# Nanobody variants against a BldC family transcriptional regulator

The target is a BldC family transcriptional regulator from Actinomycetota.

Target sequence: MTNPEPHTPIVTNDPRPADPDDDKLLTPGEVATMFRVSPKTVTRWHQTGKISAIRTPGGHRRFRAKEIKQLLGDA

Starting nanobody, numbered sequentially along the chain: QVQLVESGGGVVQPGRSLRLSCAASGFTGIITVMGWYRQAPGKQRELVARIIIVYGRTNYADSVKGRFTISRDNSKNTMYLQMNSLKPEDTAVYYCAAEVLDEDLTRSDYWGQGTQVTVSS

In silico complex, binder last:
């Protein structure tokens, strides 16, 4: 499941591709600003399993904007 | 403790307008969503309008689209519902609601006490 399935619905007047912000990866600092918390708090959320993160090759956490938007009630 | 205080309700004739206010105080996390719900006698409470605080995105019940507008001021602590072209079917108790997310991502819902809106001749 690492690759998305080929998309087949081409019969619609689909709007533009999904909002680019949905695909964005956010740093702990960017997330912290949105929630008005420290970046350490955001890191703790990942360490305790409350949110998911992707690790860069250098080991840094990145957070999917779509998940963050859902936490903020924009789903 | 989060407190939500509604104001602006009253008795008006059809076709008139009212503006409801909801003042939020006492929160220790962030308010993620605020909204207005209403409950008419004998009916279930229903969503009227809601706003996603960080992004400003709004949602409305079909029955009020084009007539009602949810908004907030720049202070982020007061939310409004502008109700135009009021109809008798808008008669209900209107409740302010807020979702608060604390630093541990624990979500809590809060409700105001309600304000009566009556639309009749």
């Amino acid at each position: 499941m690492t690759n998305p399935e080929p998309h087949t619905p081409i019969v619609t007047n689909d709007p533009r591709p999904a909002d680019p912000d949905d695909d964005k990866l956010l740093t702990p600092g960017e997330v912290a600003t949105m929630f008005r918390v420290s970046p350490k708090t955001v890191t703790r959320w990942h360490q305790t399993g409350k949110i998911s993160a992707i690790r860069t090759p250098g080991g840094h956490r990145r957070f999917r904007a779509k998940e963050i938007k859902q936490l903020l009630g924009d789903a | 403790q989060v407190q939500l205080v509604e104001s602006g309700g009253g008795v008006v004739q059809p076709g008139r307008s009212l503006r409801l206010s909801c003042a939020a105080s006492g929160f220790t996390g962030i308010i993620t969503v605020m909204g207005w719900y209403r409950q008419a006698p004998g009916k279930q409470r229903e969503l009227v309008a809601r706003i996603i605080i960080v992004y400003g995105r709004t949602n409305y019940a079909d029955s009020v689209k084009g007539r009602f507008t949810i908004s907030r001021d720049n202070s982020k602590n007061t939310m409004y519902l502008q109700m135009n072209s009021l109809k008798p079917e808008d008669t209900a108790v209107y409740y302010c609601a807020a979702e608060v997310l604390d630093e541990d991502l624990t979500r809590s819902d809060y409700w105001g006490q309600g304000t009566q809106v009556t639309v009749s001749s």

Every structure and effect here comes from comparing computed models, and none is measured.

## Design 1: T32W

What does tryptophan do at position 32, in the binder's CDR1?

Prediction: T32W is expected to weaken binding. The threonine rests against target L72, and with tryptophan the model finds no reliable placement for the binder. The large ring probably lacks room. The starting nanobody remains the incumbent, the best design so far.

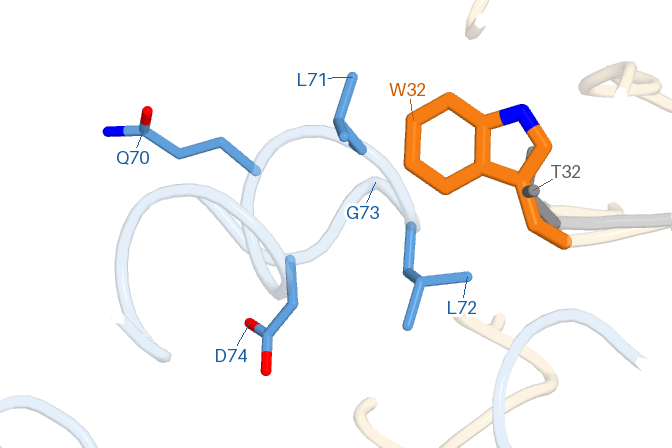
T32W overlaid on the earlier complex near target L72, with the old side chain gray, the new one orange and target residues blue. Here and below, any dashes link polar atoms that lie close in one sampled model; some don't hold up in repeat predictions, and the text doesn't count them.

## Design 2: I30L+Y55I

How do leucine in CDR1 and isoleucine in CDR2 fare together?

Prediction: The pair is predicted to strengthen binding and becomes the incumbent. Binder L30 meets target F35 and R36, as isoleucine did. Binder I55 keeps the tyrosine's contacts with target K69 and D74 but loses L72. These aliphatic shapes may fit better, though neither replacement can be credited alone.

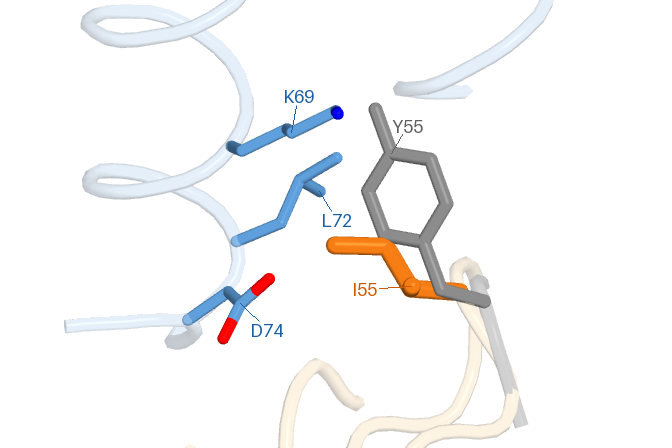
Y55I beside target K69, L72 and D74, with the old binder overlaid on the new complex.

## Design 3: R107P

What follows when proline replaces this CDR3 arginine?

Prediction: The design is far less likely to bind, by the model. Binder R107 hydrogen-bonds to the backbone of target L71, whereas the variant has no dependable bound structure. Proline cannot donate that bond and may also distort the loop.

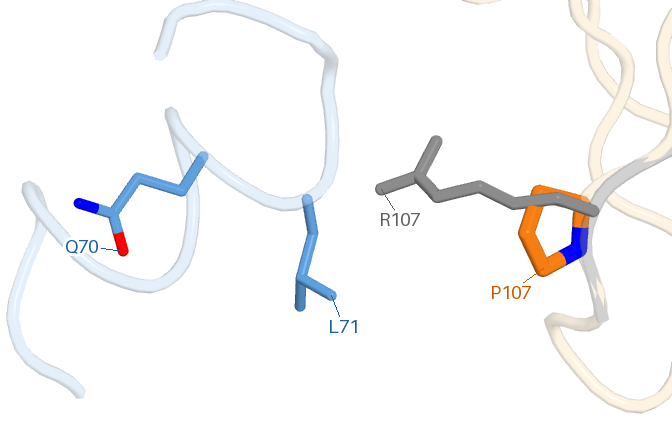
R107P overlaid on the earlier complex near target Q70 and L71.

## Design 4: T32W

How does this tryptophan behave with L30 and I55 in the binder?

Prediction: Modelled binding weakens greatly. Binder T32 still lies against target L72, and tryptophan again leaves the complex uncertain. Losses in both backgrounds suggest a local size limit.

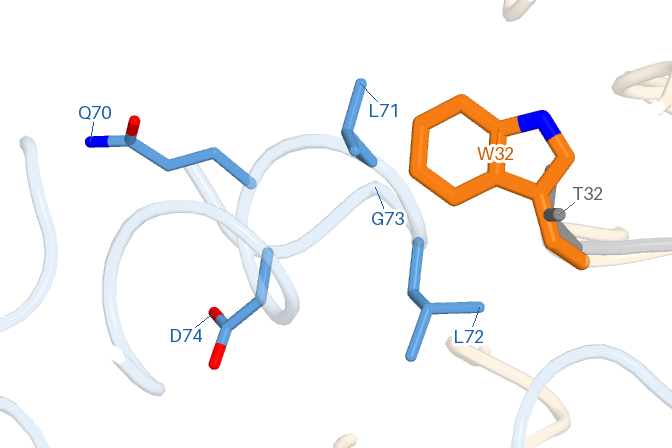
T32W overlaid on the earlier complex beside target Q70 through D74.

## Design 5: V54P

What is the effect of proline in CDR2?

Prediction: V54P is predicted to weaken binding sharply. The incumbent's valine makes hydrophobic contact with target M34 and L72, but no convincing complex emerges with proline. Since proline is also nonpolar, its constraint on the backbone is a plausible cause.

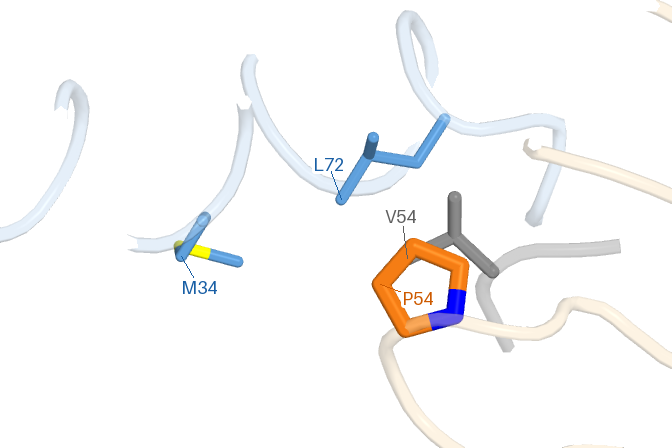
V54P with target M34 and L72.

## Design 6: I55N

How does a polar amide compare with isoleucine at binder position 55?

Prediction: By the model, the variant is less likely to bind. Asparagine gains a hydrogen bond to target D74 but gives up isoleucine's packing against K69 and D74. That bond must compete with water and apparently does not repay the lost packing.

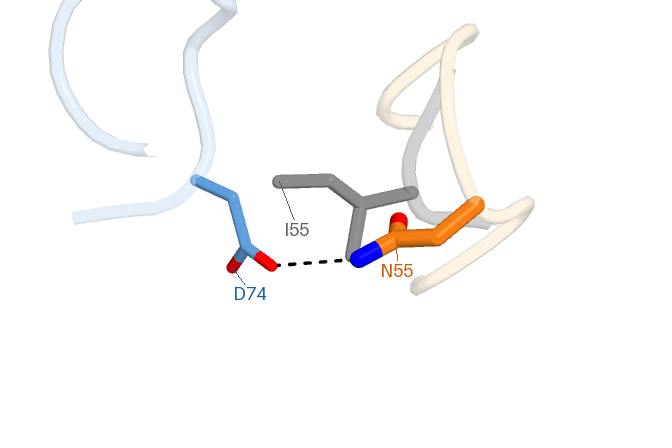
I55N beside target D74, with the old binder overlaid on the new complex.

## Design 7: I55Y+R107Y

What happens with tyrosine at both binder positions?

Prediction: Binding is expected to weaken greatly. In the incumbent, I55 touches target K69 and D74, and R107 bonds to the target's L71 backbone. The variant cannot be placed reliably. The starting nanobody accommodates Y55, so suspicion falls on losing the arginine, although this design does not isolate it.

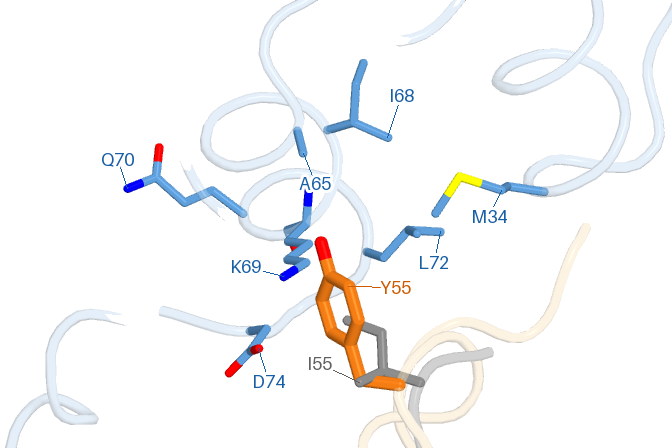
I55Y overlaid on the earlier complex near target K69, L72 and D74.

## Design 8: V54M+I55E

How do methionine and glutamate fare side by side in CDR2?

Prediction: The model makes this design much less likely to bind. Binder V54 and I55 cover target M34, L72, K69 and D74, while their replacements yield no trustworthy contacts. Extra length at 54 or a negative charge near target D74 could be responsible.

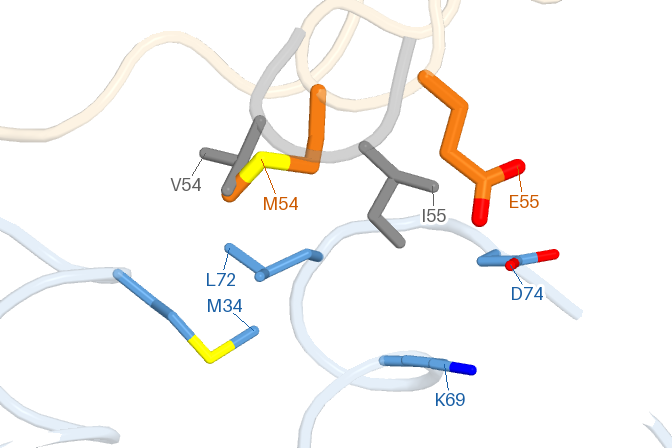
V54M+I55E with target M34, K69, L72 and D74.

## Design 9: T32W+N59L

What if the CDR1 tryptophan comes with a CDR2 leucine?

Prediction: Computed binding is far weaker. Binder T32 contacts target L72, while binder N59 has no consistent partner, and the variant's placement is unresolved. Leucine does not appear to offset the difficulty seen with tryptophan alone.

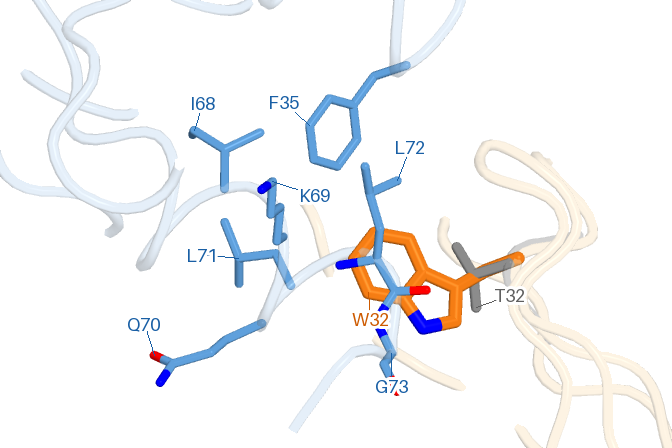
T32W overlaid on the earlier complex near target F35, L71 and L72.

## Design 10: L30Y

What does an aromatic ring do at binder position 30?

Prediction: L30Y is expected to weaken binding severely. Leucine sits against target F35 and R36, but with tyrosine the model settles on no clear arrangement. Both isoleucine and leucine fit here, so the longer, hydroxyl-bearing ring may be too bulky.

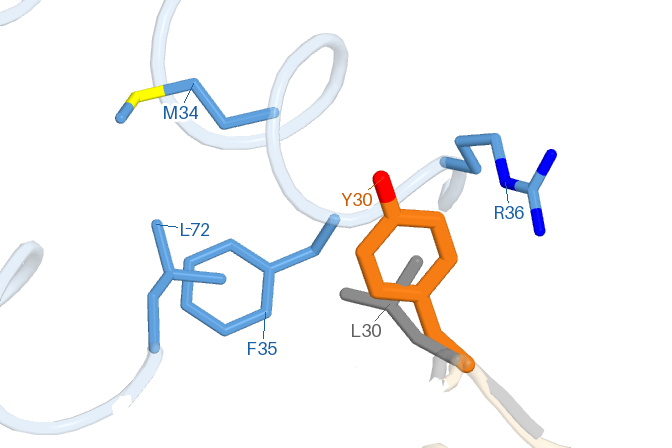
L30Y overlaid on the earlier complex near target F35 and R36.

## Design 11: F27L+I52T

What comes of smaller side chains in CDR1 and CDR2?

Prediction: The replacements strengthen modelled binding, and both join the incumbent. Binder position 27 has no lasting target contact before or after, and T52 keeps isoleucine's contacts with target G73 and D74. The binder shifts, bringing its V33 to target G73 and its R50 to target T12. The benefit may be indirect and could stem from either replacement.

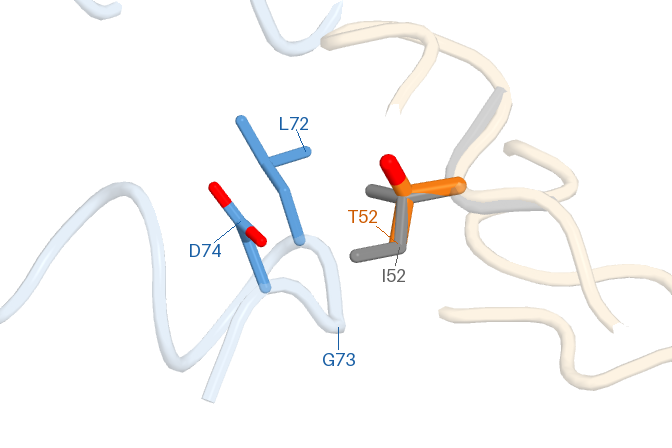
I52T beside target L72, G73 and D74, with the old binder overlaid on the new complex.

## Design 12: D109S

How does serine compare with aspartate late in CDR3?

Prediction: The design is more likely to bind, by the model, and becomes the incumbent. Aspartate only grazes target T8, P9 and I10, whereas serine lies against H7 and T8 and hydrogen-bonds to the T8 backbone. Binder R50 gains a bond to the target's I10 backbone, and binder N59 and E99 reach target T12 and P9, respectively. Some contacts disappear, including binder R57's salt bridge to target D19. Removing the negative charge may help the target's N-terminal stretch settle against the binder.

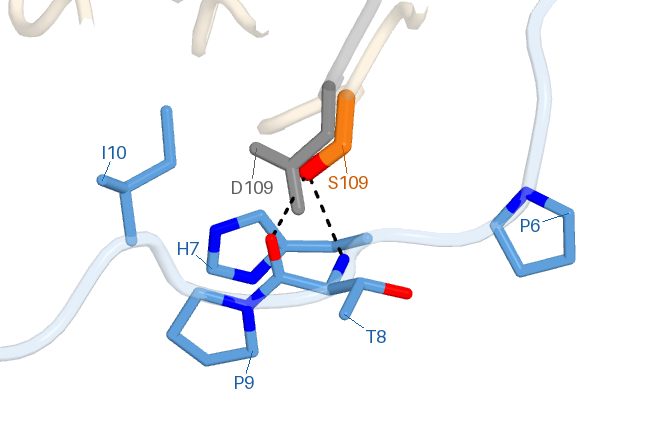
D109S with target P6 through I10.

## Design 13: E99F+L105F

What do two phenylalanines do in CDR3?

Prediction: They are expected to weaken binding greatly. Binder F99 touches target T8 and P9 but lacks glutamate's hydrogen bond to the I10 backbone, and binder V33, Y37 and R50 also lose interactions with I10. Binder F105 keeps target W45 and trades F35 for K50, I51 and L71. The loosening around target I10 may explain the loss, but the replacements' shares are unknown.

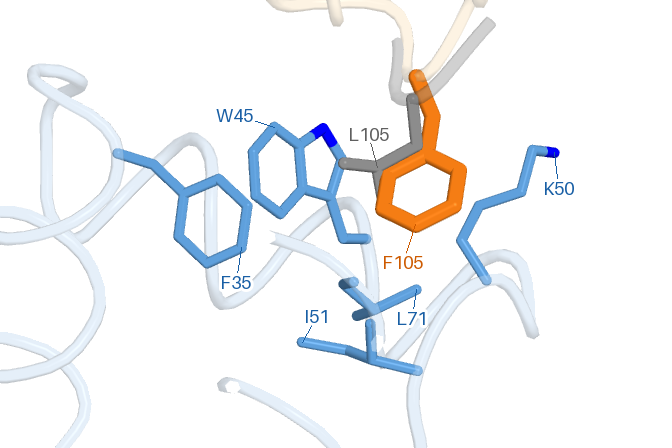
L105F with target F35, W45, K50, I51 and L71.

## Design 14: S109R

What does a positive charge do at binder position 109?

Prediction: Computed binding is about unchanged, so the incumbent keeps serine. Arginine loses the contacts with target H7 and T8, and others around target I10 fade, so the contacts do not explain the tie. Avoiding aspartate here may matter more than serine's hydrogen bond.

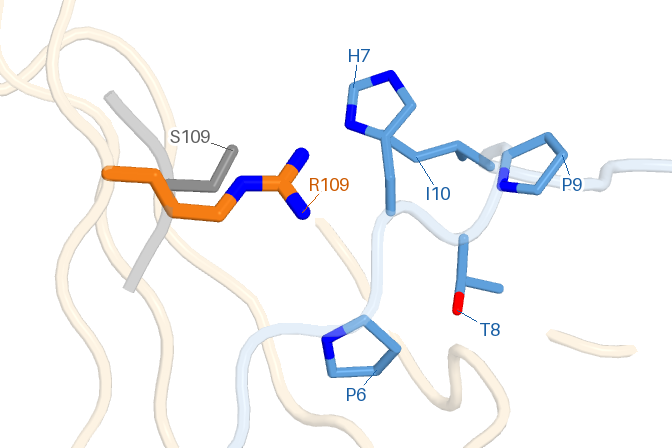
S109R with target P6 through I10.

## Design 15: I55E+D104Y

What if the binder gains an acid in CDR2 and loses one in CDR3?

Prediction: This pair is predicted to weaken binding. Binder E55 retains isoleucine's packing and forms a salt bridge with target K69, but sits near the like charges of target D19 and D74. Binder D104's salt bridge to target R44 and backbone hydrogen bond with K50 give way to a tyrosine that merely brushes W45 and K50. Either change could be costly.

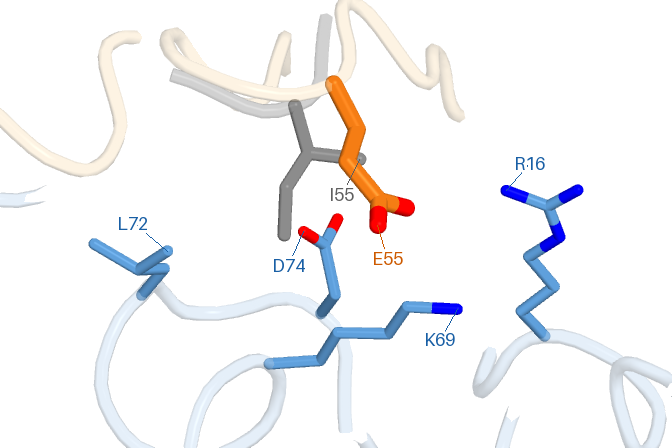
I55E with target R16, K69, L72 and D74.

## Design 16: L105Y

How does tyrosine alone fare at binder position 105?

Prediction: The variant is about as likely to bind, by the model, and leucine stays. Leucine contacts target F35 and W45, while tyrosine reaches W45, K50, I51 and L71. The site seems to tolerate a ring, which points toward E99F as the larger problem in design 13.

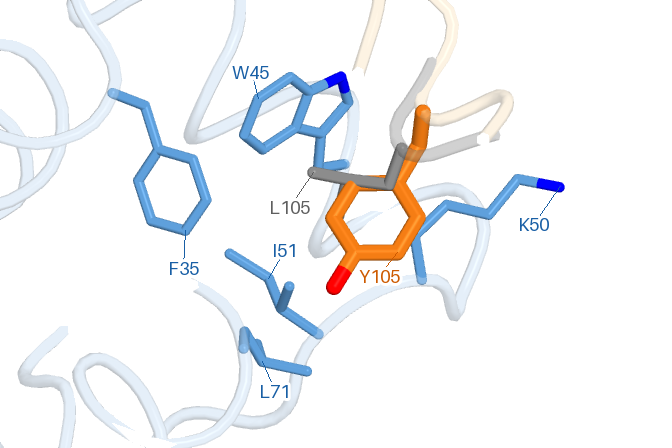
L105Y with target F35, W45, K50, I51 and L71.

## Design 17: L105F+S108K

What happens when phenylalanine is paired with a CDR3 lysine?

Prediction: Modelled binding weakens sharply. Binder F105 reaches the same target residues as Y105, and position 108 has no stable partner as serine or lysine. Yet the binder shifts, gaining contacts with target P4 and P6 while losing interactions with I10. The lysine may act indirectly, but it is not tested alone.

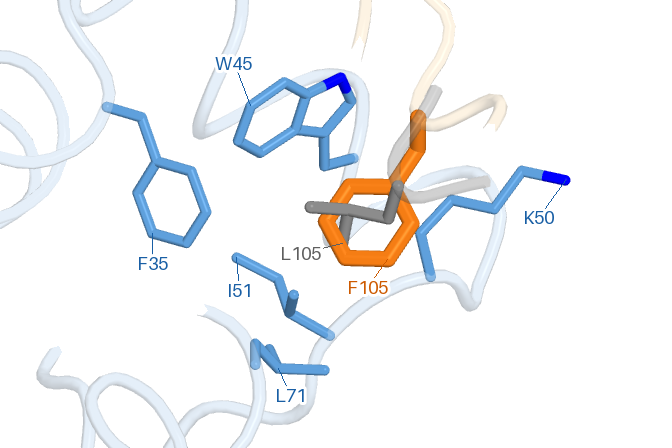
L105F among target F35, W45, K50, I51 and L71.

## Design 18: R50E+I55L

How does CDR2 respond to a charge reversal plus a leucine?

Prediction: The model rates the design less likely to bind. Binder R50 hydrogen-bonds to the backbones of target I10 and G73 and lies along I10, V11 and T12. Glutamate holds none of these, and the binder moves. Binder L55 preserves the contacts with target K69 and D74, making R50E the likelier cause.

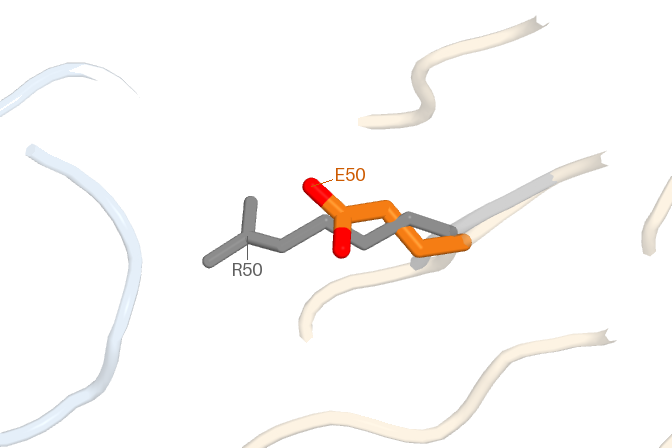
R50E with the old binder overlaid on the new complex and no target residue near enough to draw.

## Design 19: L101V

What does shortening this CDR3 side chain do?

Prediction: Expected binding stays about level, and the incumbent stands. Leucine and valine both touch target F35, and binder V33 picks up target G73. Either aliphatic side chain appears sufficient.

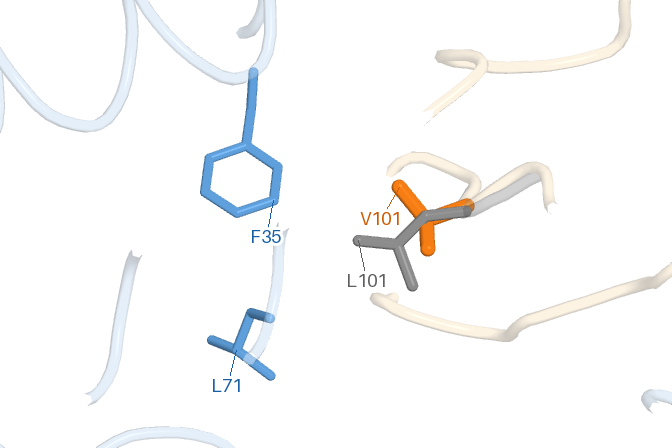
L101V with target F35 and L71.

## The final design: F27L+I30L+I52T+Y55I+D109S

Design 12 is the best overall. It is predicted to bind far more strongly than the starting nanobody, with moderate confidence in its modelled interface.

Final sequence: QVQLVESGGGVVQPGRSLRLSCAASGLTGLITVMGWYRQAPGKQRELVARITIVIGRTNYADSVKGRFTISRDNSKNTMYLQMNSLKPEDTAVYYCAAEVLDEDLTRSSYWGQGTQVTVSS

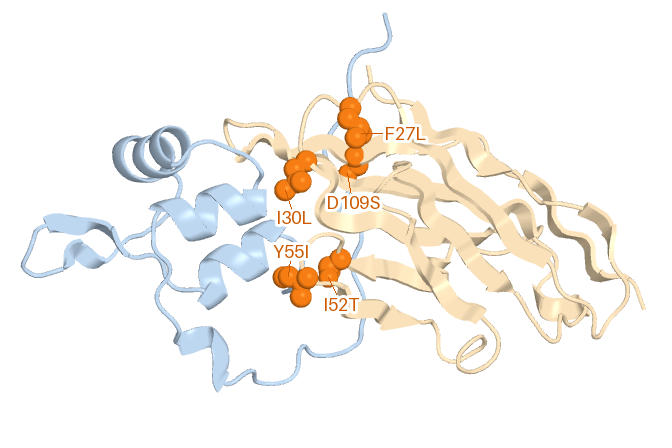
The whole final complex, with the target pale blue, the binder pale orange and side chains that differ from the start as orange spheres.

## What this target wants from a binder

The predictions favor compact binder side chains around target F35 and L72: leucine at 30, threonine at 32, valine at 54, and leucine or valine at 101. They favor isoleucine at 55 against target K69 and D74, and accept leucine or tyrosine at 105 beside target W45. Binder L27 and T52 are supported only as a pair.

Among polar contacts, they favor keeping binder R50, E99 and R107 bonded to the target backbone, with binder R57 paired to target D74 and binder D104 to target R44. At binder position 109, serine or arginine is preferred over aspartate.

They disfavor tryptophan at 32, tyrosine at 30, asparagine at 55, and proline at 54 or 107. Glutamate at 50 or 55 and aromatic rings at 99, 104 or 107 also look unfavorable, though that evidence comes only from paired replacements.